Ranking antibody Fv variants against citrate lyase acyl carrier protein

The target is the acyl carrier protein of bacterial citrate lyase, and the binder is an antibody Fv.

Target sequence: MEIYNKGIAGTLESSDAMITVEPNESGIELYVDSVVMNVYGRQIKELILKTLATLEVAKAKVTVIDKGALECTLKARLECAVYRSCDASRKNIPWENI

Starting Fv: VH: QVQLQESGPGLVKPSETLSLTCTVSGFGEDHVQWHWVRQAPGKGLEWLGVINNSERTLYNTPFTSRLTISVDTSKNQFSLKLSSVTAADTAVYYCARSLFDVIDHWGQGTLVTVSS VL: EIVLTQSPDFQSVTPKEKVTITCRASQSVYTNLHWYQQKPDQSPKLLIKHASTLLSGIPSRFSGSGSGTDFTLTINSLEAEDAATYYCQQSFDLPWTFGQGTKLEIK

Computed backbone of the complex, before any changes:
Amino acid sequence: MEIYNKGIAGTLESSDAMITVEPNESGIELYVDSVVMNVYGRQIKELILKTLATLEVAKAKVTVIDKGALECTLKARLECAVYRSCDASRKNIPWENI
Amino acid sequence: QVQLQESGPGLVKPSETLSLTCTVSGFGEDHVQWHWVRQAPGKGLEWLGVINNSERTLYNTPFTSRLTISVDTSKNQFSLKLSSVTAADTAVYYCARSLFDVIDHWGQGTLVTVSS
Amino acid sequence: EIVLTQSPDFQSVTPKEKVTITCRASQSVYTNLHWYQQKPDQSPKLLIKHASTLLSGIPSRFSGSGSGTDFTLTINSLEAEDAATYYCQQSFDLPWTFGQGTKLEIK
Repeated sequence: MEIYNKGIAGTLESSDAMITVEPNESGIELYVDSVVMNVYGRQIKELILKTLATLEVAKAKVTVIDKGALECTLKARLECAVYRSCDASRKNIPWENI
Repeated sequence: QVQLQESGPGLVKPSETLSLTCTVSGFGEDHVQWHWVRQAPGKGLEWLGVINNSERTLYNTPFTSRLTISVDTSKNQFSLKLSSVTAADTAVYYCARSLFDVIDHWGQGTLVTVSS
Repeated sequence: EIVLTQSPDFQSVTPKEKVTITCRASQSVYTNLHWYQQKPDQSPKLLIKHASTLLSGIPSRFSGSGSGTDFTLTINSLEAEDAATYYCQQSFDLPWTFGQGTKLEIK
């Protein structure tokens, strides 16, 4: 998938994360600020990179502001932000799920 | 246009606290983090730790008991304190900025000698 | 923590020749591997980010490749000003770590 626009998913509420995906010229650039960074920082980054690889995203800037989200929540927010950041999100956005 | 400059005493006595300040010009980017890196004479680069603008820190494992990094965004400064220093802490100390996960700007470095 | 091992530690090189420096990570860092040049008495300077992206203002004779655990910095036609120490650095996992460095000298 190719990133054309800024896509955002999630909130800054407790047990949630806000994830922003933006275009990049080359590679995956990560910014992660997590309330559990010292304990789970590696796992969060690994989840992000593995999820982007599965979605075939080779170039993106990804911002994660995590307030203690579960792994499944982080993955779902990232997937949603990716879909919103490319034109595929216009065709497949599940507006009823928000 | 980002510039970083280290300042502080160049000579510190053993067992005392090494204290440095980095002054940043061109401040205003989102997704930045502030790093300290050191280089002992004739040796390689050693990453010490990082702080973001929300004051979240992470320190390299050998330094967790001795190292404190702090940031003052109102003064465009961040600082290093390393307690209980020995001759092994003699090094050039660099402050640096990362944007996302890339260190893109370095200070000029300041030599700190630990000697009695 | 992730250990980066560079090869060679030192190389004396004739101008205009091709130089290859390798960096091997103890575990995958994906493409989150960067290359720095440090000349004597100077701060490190970023050359290449994310394995292969050349920074603006860096001569095109520099290139990088690799992913996962094996990375290469190449200087296609060495010039005298390229005499320096080169470091790889990974940003996948904290603590961030540097390779031990590769010193290039001109014959």

The site combines a strand around target I28 to S34 with a helical surface bearing M37, N38, R42, K45, E46 and L49. Numbering is sequential along each chain, with no antibody scheme, and binder residues are labelled heavy or light. All structures and effects described here come from computation rather than experiment. Each mutant is compared with the parent sequence, meaning the best design up to that point.

The first mutant is heavy L58->Y, in CDR-H2, where the leucine rests against target N38. Predicted affinity is higher, and the substitution is kept. The tyrosine touches the same residue, so the contacts alone don't explain the gain, though a broad ring may cover this surface better.

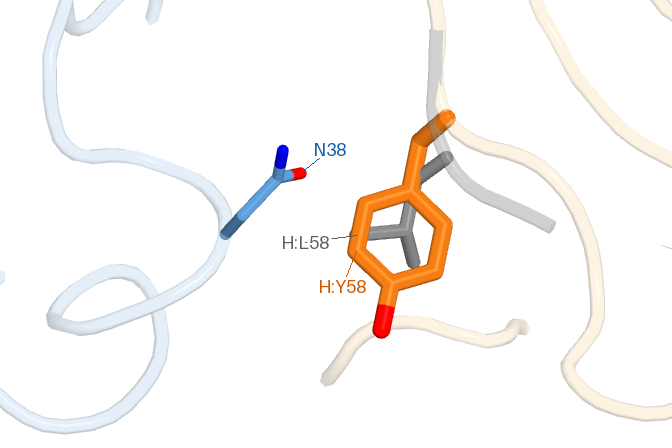
Heavy L58->Y beside target N38, with the old side chain in gray, the new one in orange and target residues in blue. Throughout, dashed lines are the polar contacts of just the one model drawn; the text counts only contacts that most of the models share.

Next is heavy L99->Y / light L94->Y. Heavy L99 has no stable target contact, while light L94 lies against target M37. The modelled interaction gets stronger, and both substitutions join the parent sequence. Heavy Y99 grazes target K61, and light Y94 stays on M37. Heavy Y58 now reaches M37 too, while heavy D101 gains packing against target L30 and a hydrogen bond to its backbone. Enclosing methionine with aromatic rings plausibly helps, but neither substitution can be credited alone.

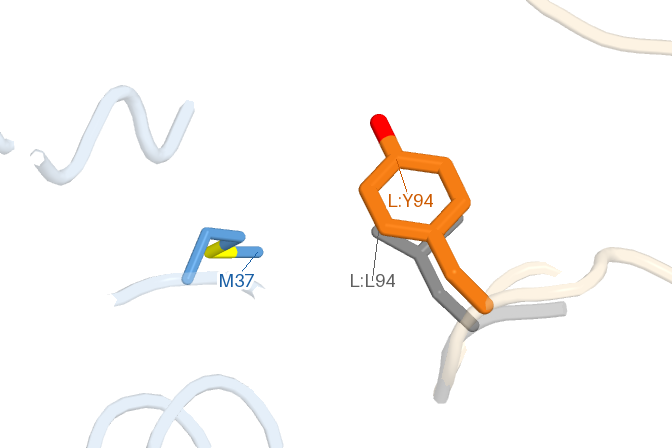
Light L94->Y with target M37.

In heavy Y58->K / light Y30->F, the heavy tyrosine being replaced covers target M37 and N38, and the light one covers E46 and L49. This mutant underperforms badly in silico and is dropped. Heavy K58 hydrogen-bonds to target N38 but leaves M37, and light F30 retains only L49. Heavy D101 also loses some contact with target L30. Reduced packing is a likely cause, although this pair cannot show which substitution matters more.

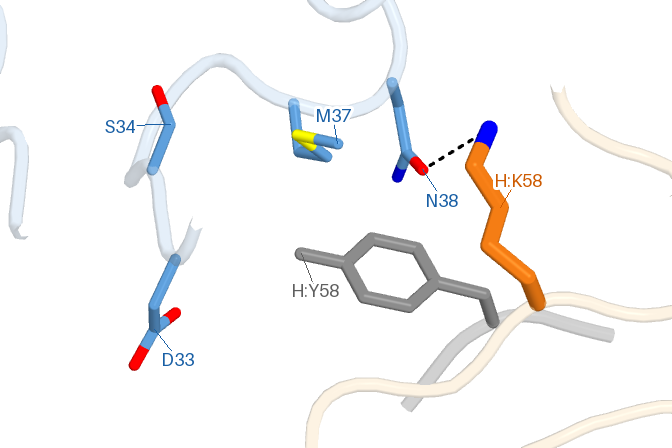
Heavy Y58->K with target D33, S34, M37 and N38.

Light K49->N changes a framework lysine that forms a salt bridge with target E29. The mutant is expected to be a weaker binder, so lysine stays. Asparagine makes no lasting contact, and heavy D101 loses part of its hold on target L30. The short, neutral side chain probably cannot replace the charge pair.

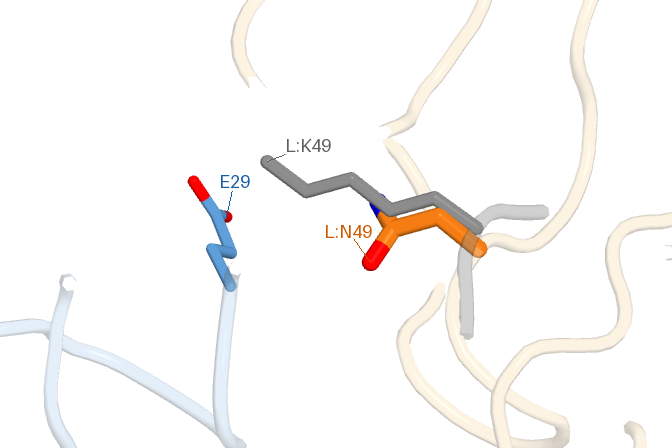
Light K49->N with target E29.

Heavy S54->K / light F92->W replaces a serine hydrogen-bonded to target D33 and a phenylalanine lying across R42, K45 and E46. Predicted affinity is about the same, and neither is adopted. Heavy K54 forms a salt bridge with target D33. Light W92 keeps the hydrogen bond from its backbone to target K45 and trades R42 for L49, while the bonds from light Q27 to target R42 and light S91 to target K45 disappear. Gains and losses may simply cancel.

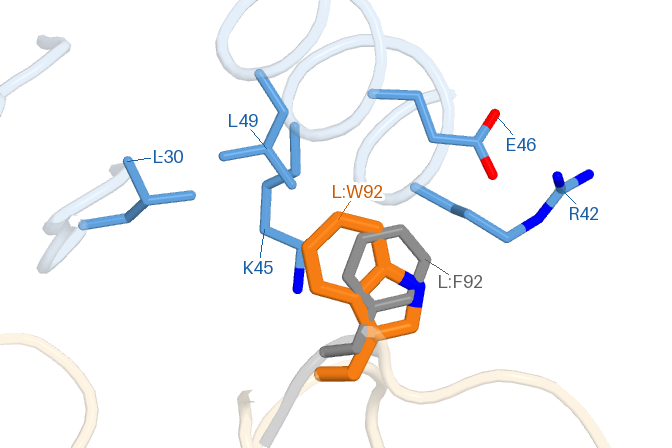
Light F92->W among target L30, R42, K45, E46 and L49.

Light Y30->S exchanges the CDR-L1 ring that sits on target E46 and L49 for a small polar group. The modelled interaction gets much weaker, and the parent sequence stands. Serine has no consistent contact, heavy Y58 loses target M37, and heavy D101 loses some contact with L30. The ring seems to supply packing against the helix that also steadies other parts of the interface.

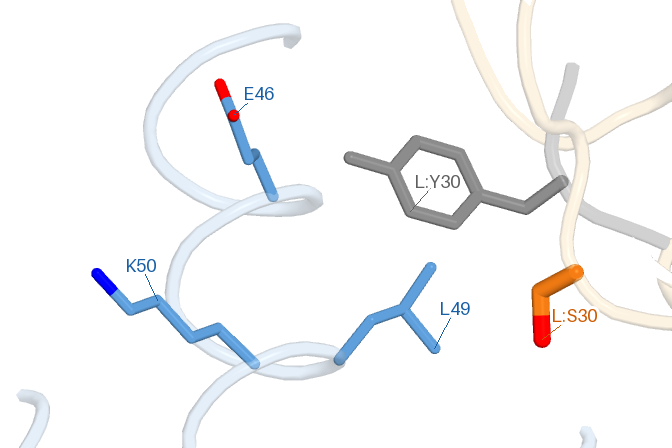
Light Y30->S with target E46, L49 and K50.

Heavy N52->W / heavy R56->I alters two partners of target D33: the asparagine hydrogen-bonds to it, and the arginine forms a salt bridge with it while touching V35. Predicted affinity is far lower, so the pair is discarded. Heavy W52 lies against target Y31, V32 and D33, but heavy I56 finds no regular partner. Heavy Q33 comes off target Y31, and the main-chain hydrogen bond between heavy D101 and target L30 breaks. Added bulk may disturb the fit along the strand, or D33 may suffer from losing its polar partners; the two effects aren't separated.

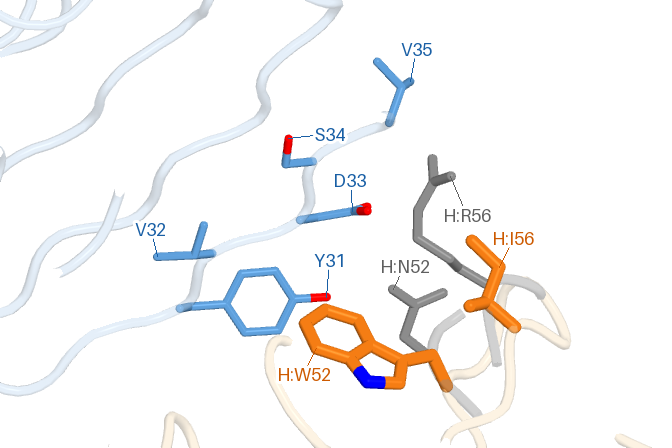
Heavy N52->W / heavy R56->I along target Y31, V32, D33, S34 and V35.

Light K49->R puts another positive side chain in place of the lysine paired with target E29. It underperforms in silico and is not kept. Arginine bridges to both target E25 and E29, but light Y30 loses target E46 and heavy D101 loses some contact with L30. Together with the asparagine result, this suggests that the position needs lysine's shape as well as its charge.

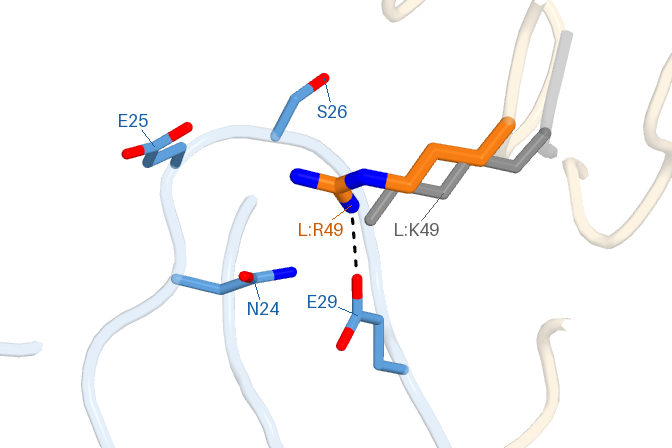
Light K49->R with target N24, E25, S26 and E29.

In heavy H31->N / heavy D101->K, the original histidine touches target Y31 and hydrogen-bonds to T63, while the aspartate bonds to the backbone of L30. The result is expected to be a weaker binder, and the parent sequence is retained. Heavy N31 preserves the Y31 contact and the T63 bond. Heavy K101 leaves target L30 for Y31 and the V32 backbone, and light Y94 loses target M37. Losing the main-chain pairing is a reasonable explanation, but a cost from heavy N31 can't be excluded.

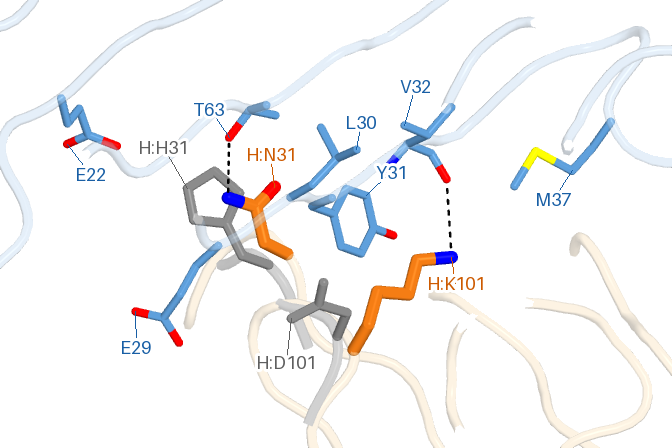
Heavy H31->N / heavy D101->K with target E22, E29, L30, Y31, V32, M37 and T63.

Heavy Y58->K now appears alone, replacing the ring on target M37 and N38. The modelled interaction gets much weaker, so tyrosine remains. Lysine touches target N38 and hydrogen-bonds to its backbone but gives up M37, and contacts at L30 and E46 also thin out. This substitution could therefore account for the earlier drop when paired with light Y30->F. Tyrosine ranks above both leucine and lysine here, which points to a preference for a broad packing surface.

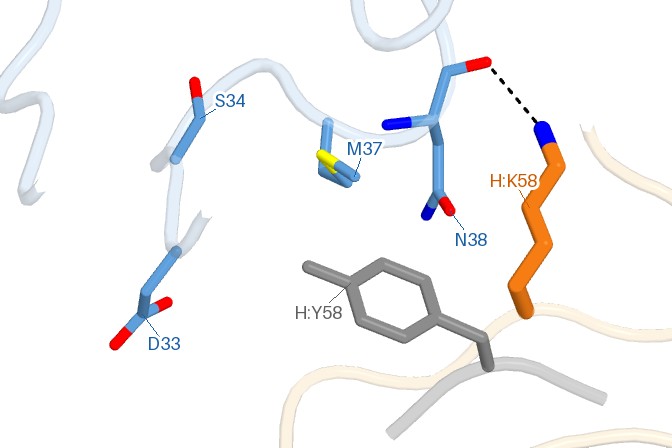
The single substitution heavy Y58->K with target D33, S34, M37 and N38.

Heavy R56->D reverses the charge of a residue that pairs with target D33, touches V35 and sits near the similarly charged K67. Predicted affinity is essentially unchanged, and arginine is retained. The aspartate only brushes target N38, and the Fv shifts: heavy H31 moves from target Y31 and T63 to D33 and I65, while the heavy T57 backbone bonds to N38. The new pose, perhaps with relief of the repulsion, appears to offset the lost salt bridge.

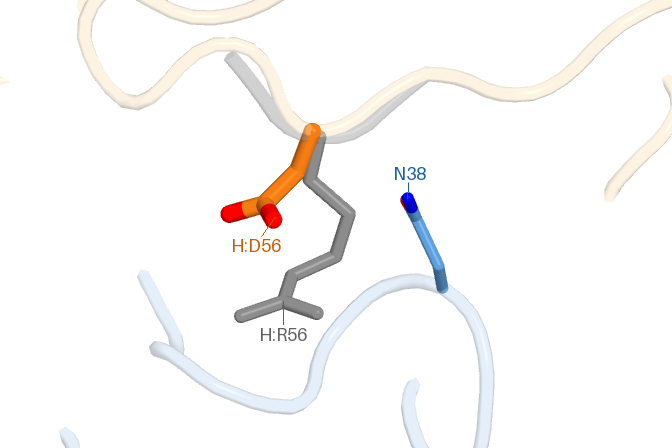
Heavy R56->D near target N38, with the old binder laid onto the new pose.

Light Y30->H places a smaller ring where tyrosine meets target E46 and L49. The mutant performs about equally in silico, leaving the parent sequence as it is. Histidine keeps both contacts and hydrogen-bonds to E46, though light Q27 loses its bond to target R42. Set against serine, this suggests that a ring reaching the helix matters more than tyrosine specifically.

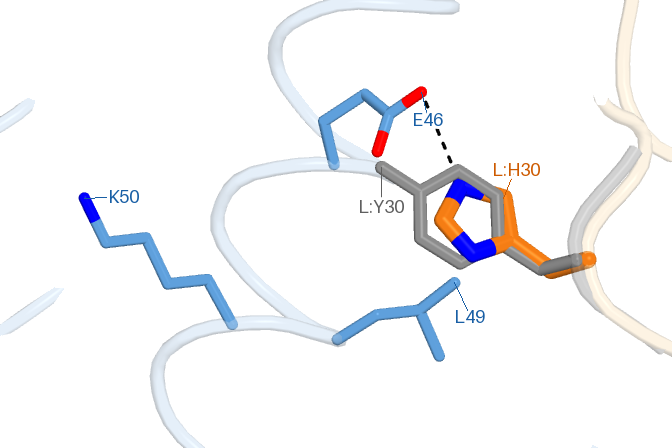
Light Y30->H with target E46, L49 and K50.

Light N32->F changes a CDR-L1 asparagine that has no persistent contact with the target. This mutant is expected to be a stronger binder and becomes the parent sequence. The phenylalanine touches target L30 on the strand and L49 on the helix. Covering both leucines probably outweighs the loss of heavy D101's packing on L30 and of the light Q27 bond to target R42.

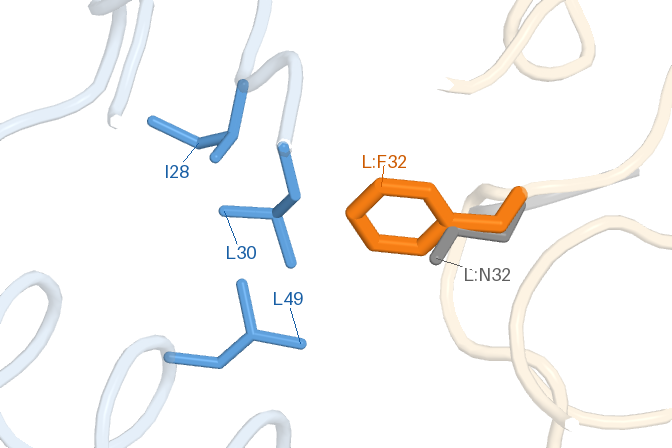
Light N32->F with target I28, L30 and L49.

Heavy D101->S shortens the CDR-H3 residue that bonds to the target L30 backbone through both its main chain and its side chain. The modelled interaction holds about level, and aspartate stays. Serine still hydrogen-bonds to that backbone, though without the main-chain pairing. Heavy R56 gains a bond to the target S34 backbone, and light D93 a salt bridge with target R42. The negative charge thus seems dispensable when the link to L30 survives in some form.

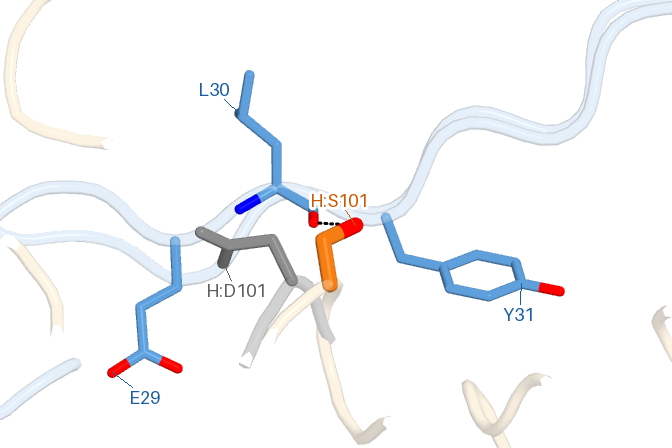
Heavy D101->S with target E29, L30 and Y31.

Light Y30->A / light F92->R replaces two rings on the helix: the tyrosine contacts target E46 and L49, and the phenylalanine spans R42, K45, E46 and L49. Predicted affinity is far lower, and the pair is rejected. The complex cannot be modelled reliably, so there are no new contacts to interpret. Lost aromatic packing and a positive charge near target R42 and K45 are both possible causes.

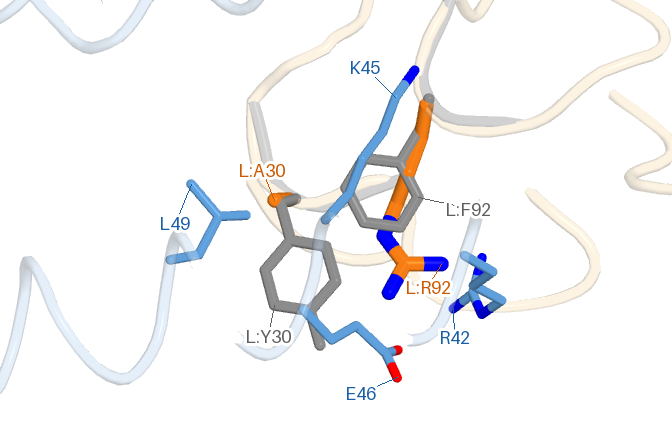
Light Y30->A / light F92->R laid onto the earlier design's pose, with target R42, K45, E46 and L49.

The best design overall carries heavy L58->Y / heavy L99->Y / light N32->F / light L94->Y. It far outperforms the starting Fv in silico, and its interface is predicted with confidence.

Final Fv: VH: QVQLQESGPGLVKPSETLSLTCTVSGFGEDHVQWHWVRQAPGKGLEWLGVINNSERTYYNTPFTSRLTISVDTSKNQFSLKLSSVTAADTAVYYCARSYFDVIDHWGQGTLVTVSS VL: EIVLTQSPDFQSVTPKEKVTITCRASQSVYTFLHWYQQKPDQSPKLLIKHASTLLSGIPSRFSGSGSGTDFTLTINSLEAEDAATYYCQQSFDYPWTFGQGTKLEIK

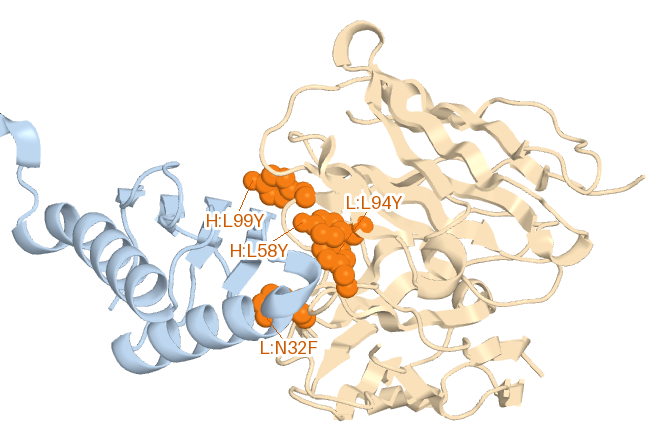
The whole final complex, with the target in pale blue, the binder in pale orange and side chains that differ from the start as orange spheres.

The predictions favor aromatic coverage of two target patches. At M37 and N38, that means tyrosine at heavy 58, alongside light Y94, whose benefit is seen only together with heavy Y99. Around target L30, E46 and L49, it means phenylalanine at light 32, tyrosine or histidine at light 30, and probably a ring at light 92.

Along the strand, they favor well-fitted polar partners: lysine at light 49 for target E29, and aspartate or serine at heavy 101 for the L30 backbone. Heavy H31 and F100 cover target Y31 and heavy N52 bonds to D33, though their individual contributions are untested. Heavy 56 tolerates a charge reversal, with a change of pose.

The substitutions to avoid, by these predictions, are lysine at heavy 58, a small side chain at light 30, and asparagine or arginine at light 49. Tryptophan at heavy 52, lysine at heavy 101 and arginine at light 92 are suspect, but only from paired substitutions. An added salt bridge or hydrogen bond is not expected to help here if it comes at the expense of ring packing or the fit against the strand.